# Reading a minibinder interface, side chain by side chain

The target is an ANTAR domain-containing protein from an unclassified Streptomyces.

Target sequence: MRLDRPEHDTGEPLSTAPHPHGDDSARLRAEVDHLRREVTARSMISMAEGALAVLGQLPIEKAAAVLRDLSAALGLNLHEVAEHVLGLVQGTRTPALVVDELQRALQRA

Starting minibinder: MKTLKELIKEFEEILIKLENIDPSEKELNKKVKKFLKNVKSIKDLKPIVSFLSAMLEGFFEKNEDNKPKEFEIKELRKRFYEFYDMVDSYPK

Folding the sequences together gives this model.
Amino acid sequence: MRLDRPEHDTGEPLSTAPHPHGDDSARLRAEVDHLRREVTARSMISMAEGALAVLGQLPIEKAAAVLRDLSAALGLNLHEVAEHVLGLVQGTRTPALVVDELQRALQRA
Amino acid sequence: MKTLKELIKEFEEILIKLENIDPSEKELNKKVKKFLKNVKSIKDLKPIVSFLSAMLEGFFEKNEDNKPKEFEIKELRKRFYEFYDMVDSYPK
Repeated sequence: MRLDRPEHDTGEPLSTAPHPHGDDSARLRAEVDHLRREVTARSMISMAEGALAVLGQLPIEKAAAVLRDLSAALGLNLHEVAEHVLGLVQGTRTPALVVDELQRALQRA
Repeated sequence: MKTLKELIKEFEEILIKLENIDPSEKELNKKVKKFLKNVKSIKDLKPIVSFLSAMLEGFFEKNEDNKPKEFEIKELRKRFYEFYDMVDSYPK
């Protein structure tokens, strides 16, 4: 069940000589790292939406709108504002500018 | 495949177990239970389960050396992540 096993060399290894092995490994590692970062960012946004929905007793779509409003008002991308929201919820220091803008966004929601 | 009602019941049972292990989670659990009364679709559970997973990481760290409740903590962890995976498998 390994992704690489089907390589049973299916005769593959023959000589596809121009194909550099080192480059393939580096490319795969880069792809894995990219995907890992993307999954982490999406998870952070989802966690923040859940946090705002629960703590604010808001529908999920309104919690998502609050995050987008924060992102636009602060000039930060969504995962950056999500990190701040989660930090606030978990008791980590959060910049006063973020707290103030969150309060304004919640009032508009 | 479970219905929304069955998933909410499982979620509430997990919250009860969490509170039994650590009563300081009572206020968070109360807010989660209140929100769950208004959930209309399984897709709306996903962000809430994601949020709880973030909070539970801190809970498991805090209880890493809690030997008297080690069994209950291990059972909660298994049950929560089985639930997490189940909710994640639903569309959208």

Every structure and outcome here comes from computational prediction, and no affinity has been measured.

## The start of binder helix 3

Problem: Binder residue D44 sits early in helix 3. What happens when D44H replaces its small acidic side chain with a ring?

Solution: Predicted affinity is far lower, and the starting design stays. D44 rests against target I60, whereas the histidine variant cannot be placed reliably on the target. Size or charge may matter, but without a dependable structure the cause remains open.

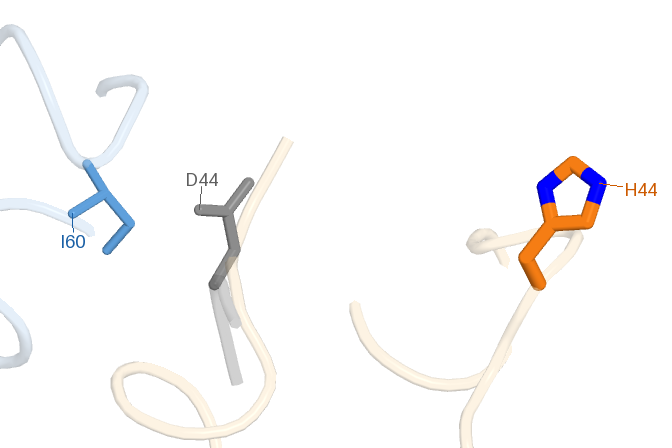
D44H laid onto the earlier design's pose near target I60, with the old side chain gray, the new one orange and target residues blue. These views use one predicted model apiece and draw its polar contacts as dashes; only those that persist from model to model count as bonds in the text.

Problem: Proline is often unwelcome in helices, though tolerated near their beginnings. How does P47S fare in binder helix 3?

Solution: It scores far below the starting design, so P47 is kept. The proline ring lies against target E49 and I60, and with serine the binding arrangement becomes uncertain. Proline plausibly supplies both a compact nonpolar surface and a backbone restraint that serine lacks.

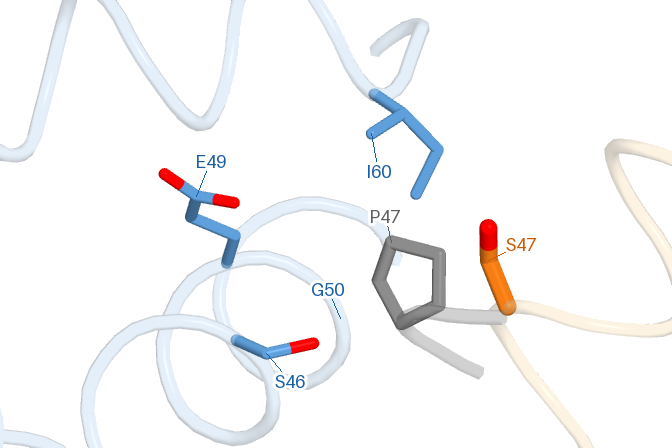
P47S with target S46, E49, G50 and I60.

Problem: Isoleucine and leucine are isomers. Does I48L, at the next binder position, make a difference?

Solution: The substitution is predicted to destabilize the complex and is set aside. I48 meets G50 and V54 on a target helix, while the leucine variant has no trustworthy placement. Since size and hydrophobicity hardly change, the position of the side chain's branch probably matters.

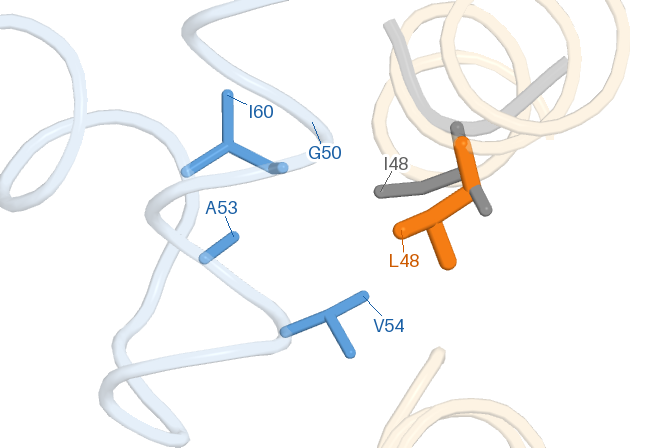
I48L with target G50, A53, V54 and I60.

## Binder helices 2 and 3 around target V54

Problem: In binder helix 2, V32F exchanges a short branched side chain for an aromatic one. How does the complex respond?

Solution: Predicted affinity is much higher, and this variant becomes the best design so far. V32 only grazes target V54, but F32 settles against it, and binder F51 gains contact with target L55. The longer side chain appears to fill space over a hydrophobic patch that valine can scarcely reach.

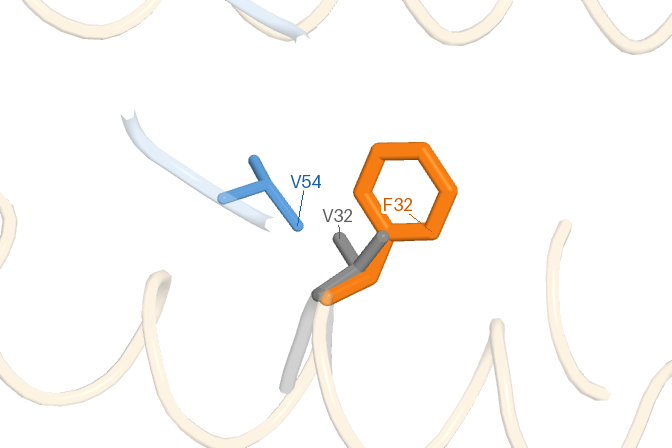
V32F beside target V54.

Problem: With F32 in place, what comes of making binder position 44 hydrophobic through D44I?

Solution: The variant scores far below the best design so far, and D44 stays. Aspartate touches target I60 and lies near the like charge of target E61, so isoleucine might seem a better partner. Yet the prediction no longer settles on a binding arrangement. The contacts do not explain this, although aspartate may help organize the beginning of its own helix.

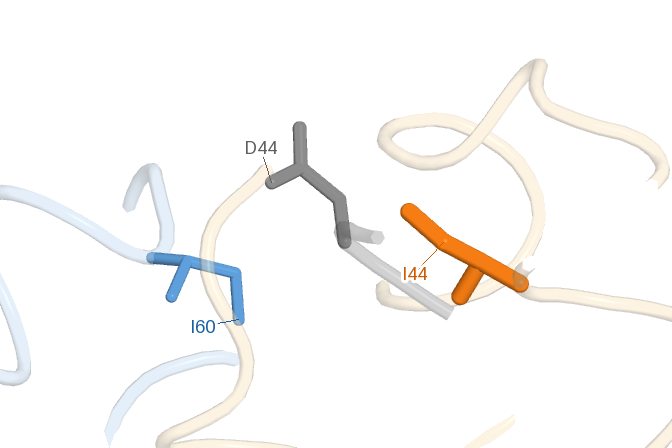
D44I laid onto the earlier design's pose, near target I60.

Problem: What if the binder gives up two aromatic rings together, through F35A in helix 2 and F83L in helix 4?

Solution: Predicted affinity is about the same, and the pair is not carried forward. F35 covers target A53, V54 and I60. Alanine retains only V54, while binder P47 picks up target E49. Position 83 has no lasting contact with the target in either form. The ring at 35 seems dispensable, though the two substitutions could be offsetting each other.

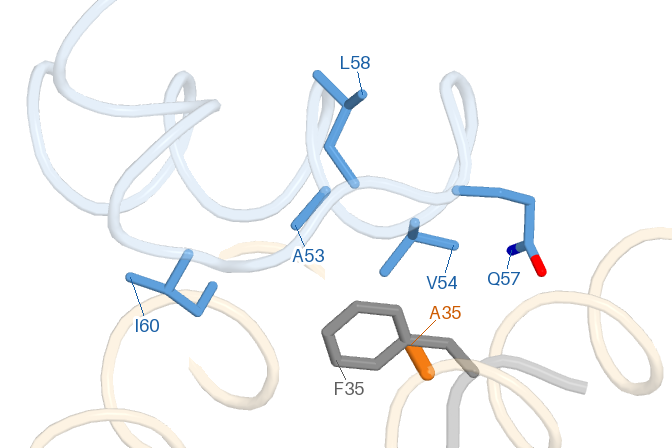
F35A with target A53, V54, Q57, L58 and I60.

Problem: K31A cuts a long, charged side chain in binder helix 2 down to a methyl group. What follows?

Solution: The variant scores level with the best design so far, which keeps K31. Contact with target L55 disappears, but the backbone hydrogen bond to target Q57 survives, and binder M55 comes against target V89. A bond made through the backbone need not depend on lysine, which may explain the tolerance.

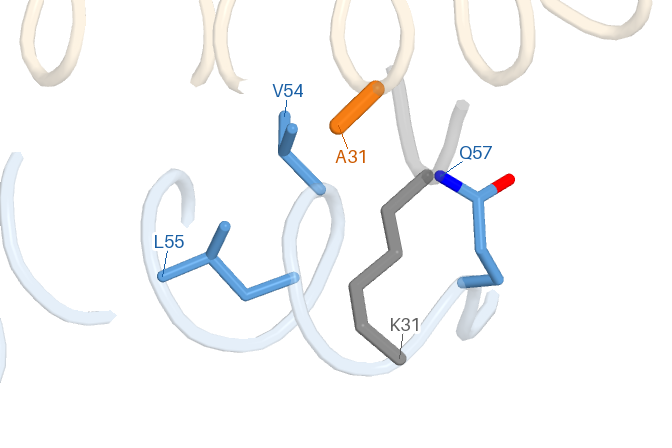
K31A with target V54, L55 and Q57.

Problem: Farther along binder helix 3, how does M55N, a shorter and more polar side chain, compare?

Solution: Predicted stability hardly moves, and M55 remains. In the best design so far, methionine only brushes target V89 and Q90, and asparagine makes no persistent contact. There is apparently little interaction here to lose.

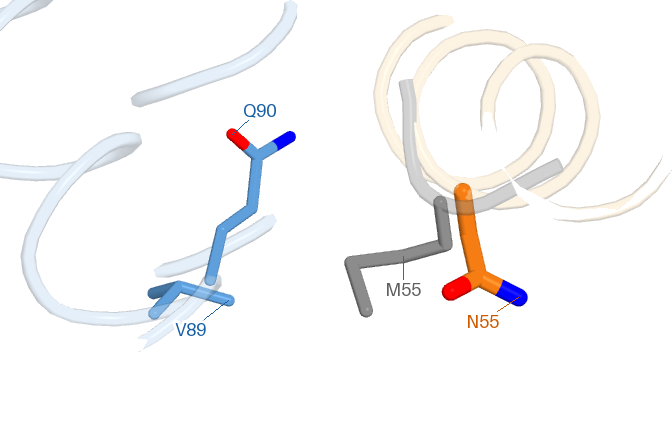
M55N with target V89 and Q90.

Problem: How does I48L in helix 3 fare now that the binder carries F32?

Solution: Predicted affinity is again lower, so I48 is retained. This time the variant can be placed, and leucine touches target V54 just as isoleucine does. The contacts alone do not account for the loss, but the same result in two backgrounds suggests a preference for isoleucine's shape.

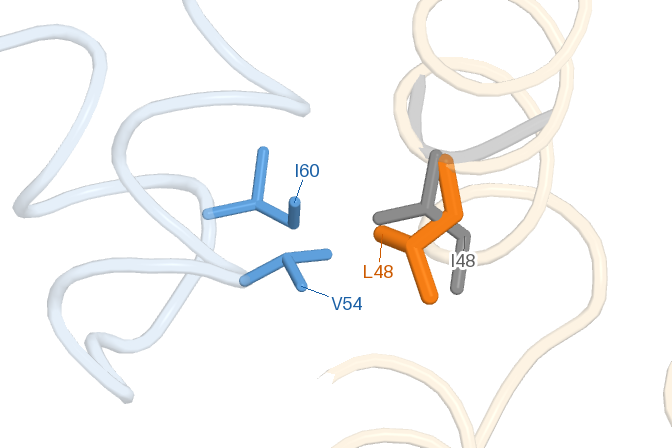
I48L with target V54 and I60, the old binder laid onto the new pose.

Problem: K34E reverses a charge in binder helix 2. Does the prediction change with it?

Solution: The two designs score about equally, and K34 stays. Both lysine and glutamate lean on target Q57. Glutamine is polar but uncharged, so this contact probably has little preference for the sign of its partner.

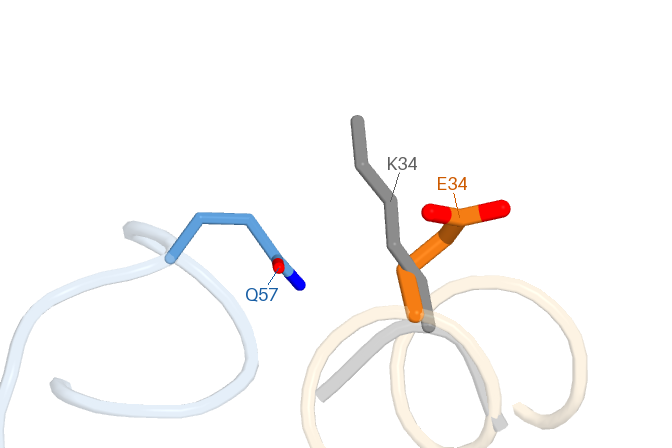
K34E beside target Q57.

Problem: Suppose F35A in helix 2 is paired with K92N at the binder's C-terminal end. Where does that variant rank?

Solution: It scores above the best design so far, and both substitutions are carried forward. As before, A35 keeps target V54 while giving up A53 and I60, and binder P47 gains target E49. Binder K31 also loses contact with target L55. Neither residue at 92 engages the target steadily. These contacts offer no clear reason for the gain, and since neither substitution is tested alone, neither can take the credit.

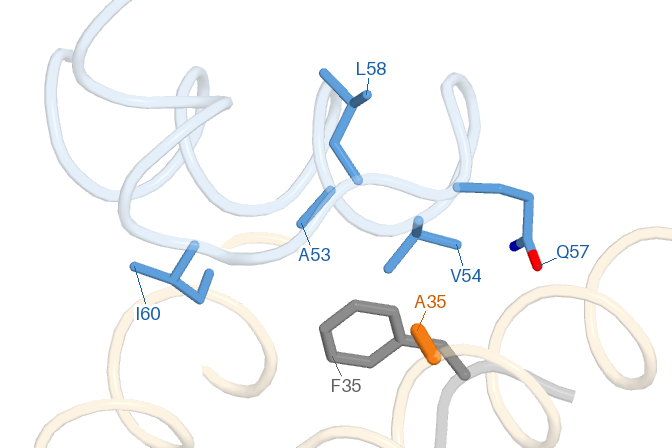
F35A with target A53, V54, Q57, L58 and I60.

Problem: F32W puts a larger ring system into binder helix 2. What does the extra size do?

Solution: Predicted affinity is essentially unchanged, so F32 is kept. Either aromatic side chain lies against target V54. Taken with V32F, this suggests that reaching V54 is what counts and that further bulk adds little.

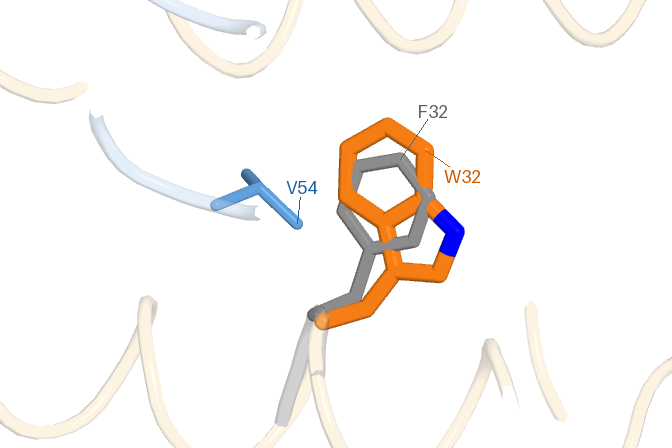
F32W beside target V54.

## Along binder helix 3

Problem: What is the effect of K46A, which removes a positive charge early in binder helix 3?

Solution: The variant ranks about even with the best design so far and is not adopted. Lysine and alanine both make only glancing contact with target S46. Binder D44 also loses its contact with target I60 at no evident cost, a hint that D44 matters for some reason beyond that packing.

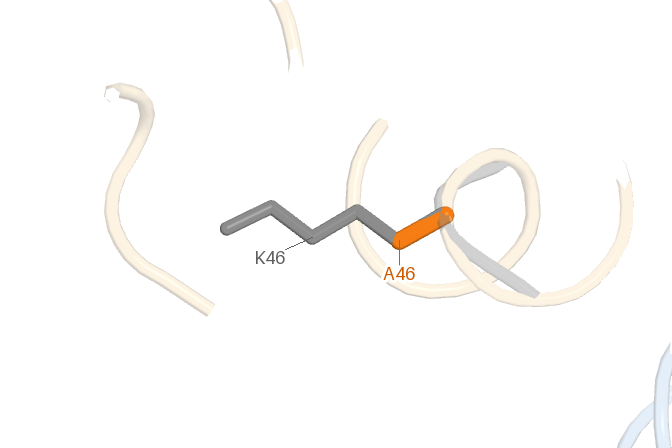
K46A, with no target residue close enough to be drawn.

Problem: F51L keeps the middle of binder helix 3 hydrophobic but makes the side chain aliphatic. How does it score?

Solution: It is predicted to destabilize the complex greatly, and F51 stays. The phenyl ring spans target G50, A51, V54, L55 and V89. With leucine the binder is modelled in a different pose, where L51 meets target L35 and R36. The small G50 and A51 likely leave a shallow hollow that a broad, flat ring fills better than leucine can.

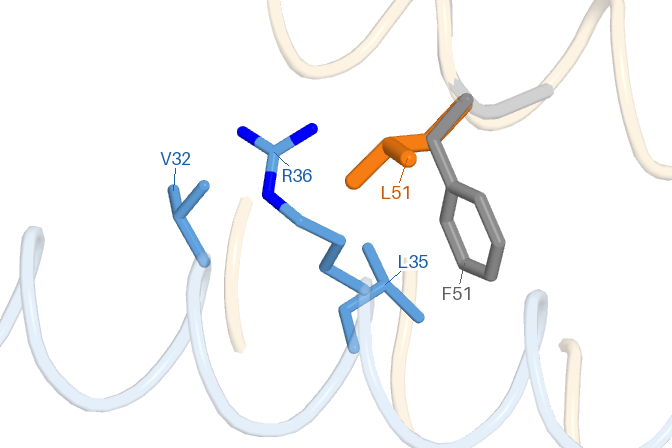
F51L with target V32, L35 and R36, the old binder laid onto the new pose.

Problem: What if binder helix 3 gains a ring in one place and loses one in another, through D44F and F51M?

Solution: Predicted affinity is lower, and neither substitution is kept. F44 lies against target I60 and E61. M51 preserves contact with target G50, A51, V54 and L55 but misses V89. The binder shifts, so that its K31 trades the backbone hydrogen bond to target Q57 for contact with target V54, and its P47 meets target S46. Methionine may be an incomplete stand-in for the ring, but its effect cannot be separated from that of D44F.

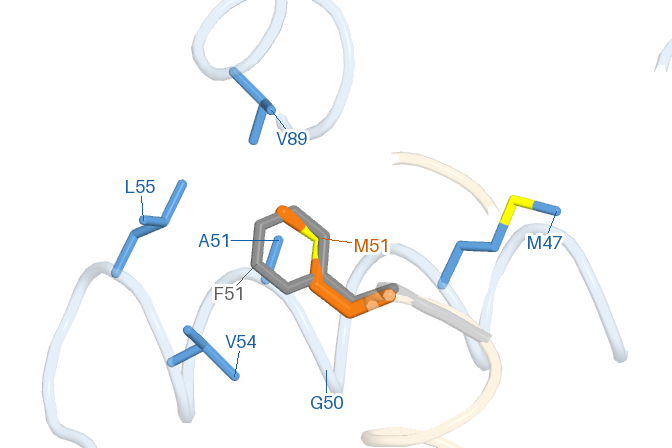
F51M with target M47, G50, A51, V54, L55 and V89, the old binder laid onto the new pose.

## The flanks near target Q57 and M47

Problem: Back in binder helix 2, how does the neutral amide of K31Q compare with lysine?

Solution: There is no appreciable change in predicted affinity, and K31 remains. The backbone hydrogen bond to target Q57 is lost, and glutamine merely skims target V54, L55 and Q57. That bond therefore seems to contribute little.

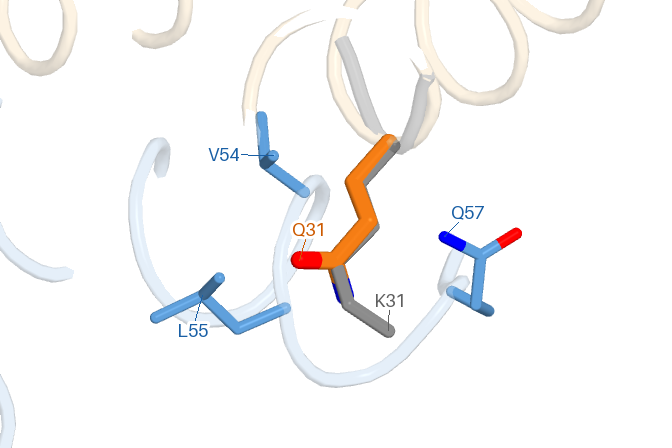
K31Q with target V54, L55 and Q57.

Problem: K34R keeps the positive charge in binder helix 2 but spreads it over a guanidinium group. What results?

Solution: The variant scores much like the best design so far, so K34 is retained. Arginine keeps the packing against target Q57 and adds a hydrogen bond to it. Such a bond may simply replace one to water, which would fit the similar outcomes for lysine, glutamate and arginine.

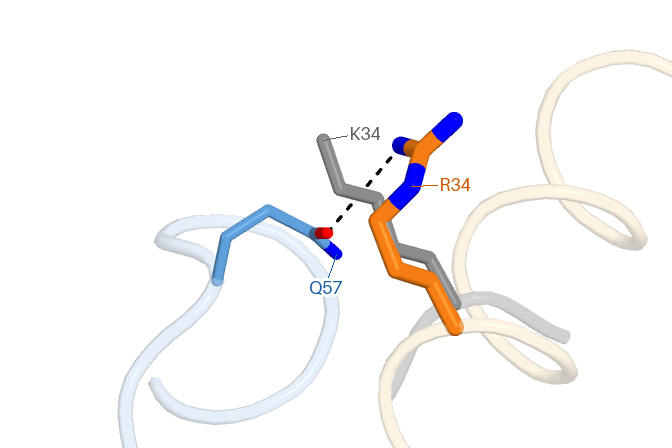
K34R beside target Q57.

Problem: A54F places a bulky ring one turn beyond F51 in binder helix 3. How does this variant fare?

Solution: It is predicted to stabilize the complex and becomes the best design so far. A54 touches only target M47, whereas F54 also reaches target L86, V89 and Q90. Binder M55 gains contact with V89 as well, while binder K31 loses its backbone hydrogen bond to target Q57. Covering more of this largely nonpolar surface probably outweighs the lost bond.

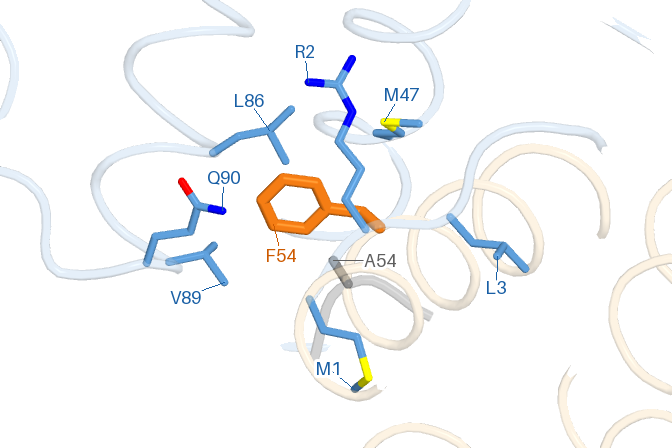
A54F with target residues including L3, M47, L86, V89 and Q90.

## The whole interface

The best design overall carries V32F, F35A, A54F and K92N. It scores far above the starting design, and its interface is predicted with confidence.

Final sequence: MKTLKELIKEFEEILIKLENIDPSEKELNKKFKKALKNVKSIKDLKPIVSFLSFMLEGFFEKNEDNKPKEFEIKELRKRFYEFYDMVDSYPN

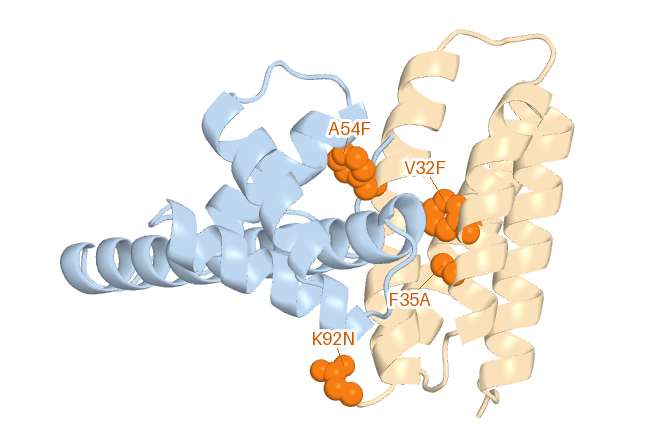
The final complex, with the target pale blue, the binder pale orange and the side chains that differ from the start shown as orange spheres.

The predictions favor a binder that covers the target's nonpolar helical surface with aromatic side chains. Binder F51 lies at the center, over target G50, A51, V54, L55 and V89. On one side, phenylalanine or tryptophan at binder position 32 reaches target V54. On the other, phenylalanine at binder position 54 bridges target M47 and the patch formed by L86, V89 and Q90.

Near target I60, the predictions favor keeping the binder's aspartate at 44, proline at 47 and isoleucine at 48. Binder S50 forms a hydrogen bond to target S46 in both the starting and final models, though no variant tests its importance. Binder positions 31, 34, 46 and 55 tolerate the substitutions tried, and alanine is acceptable at 35 in both pairings. Hydrogen bonds to target Q57 appear to do little for predicted affinity.

The changes to avoid, by these predictions, are trading the binder's F51 ring for an aliphatic side chain and disturbing D44, P47 or I48, where even a substitution as mild as I48L lowers predicted affinity.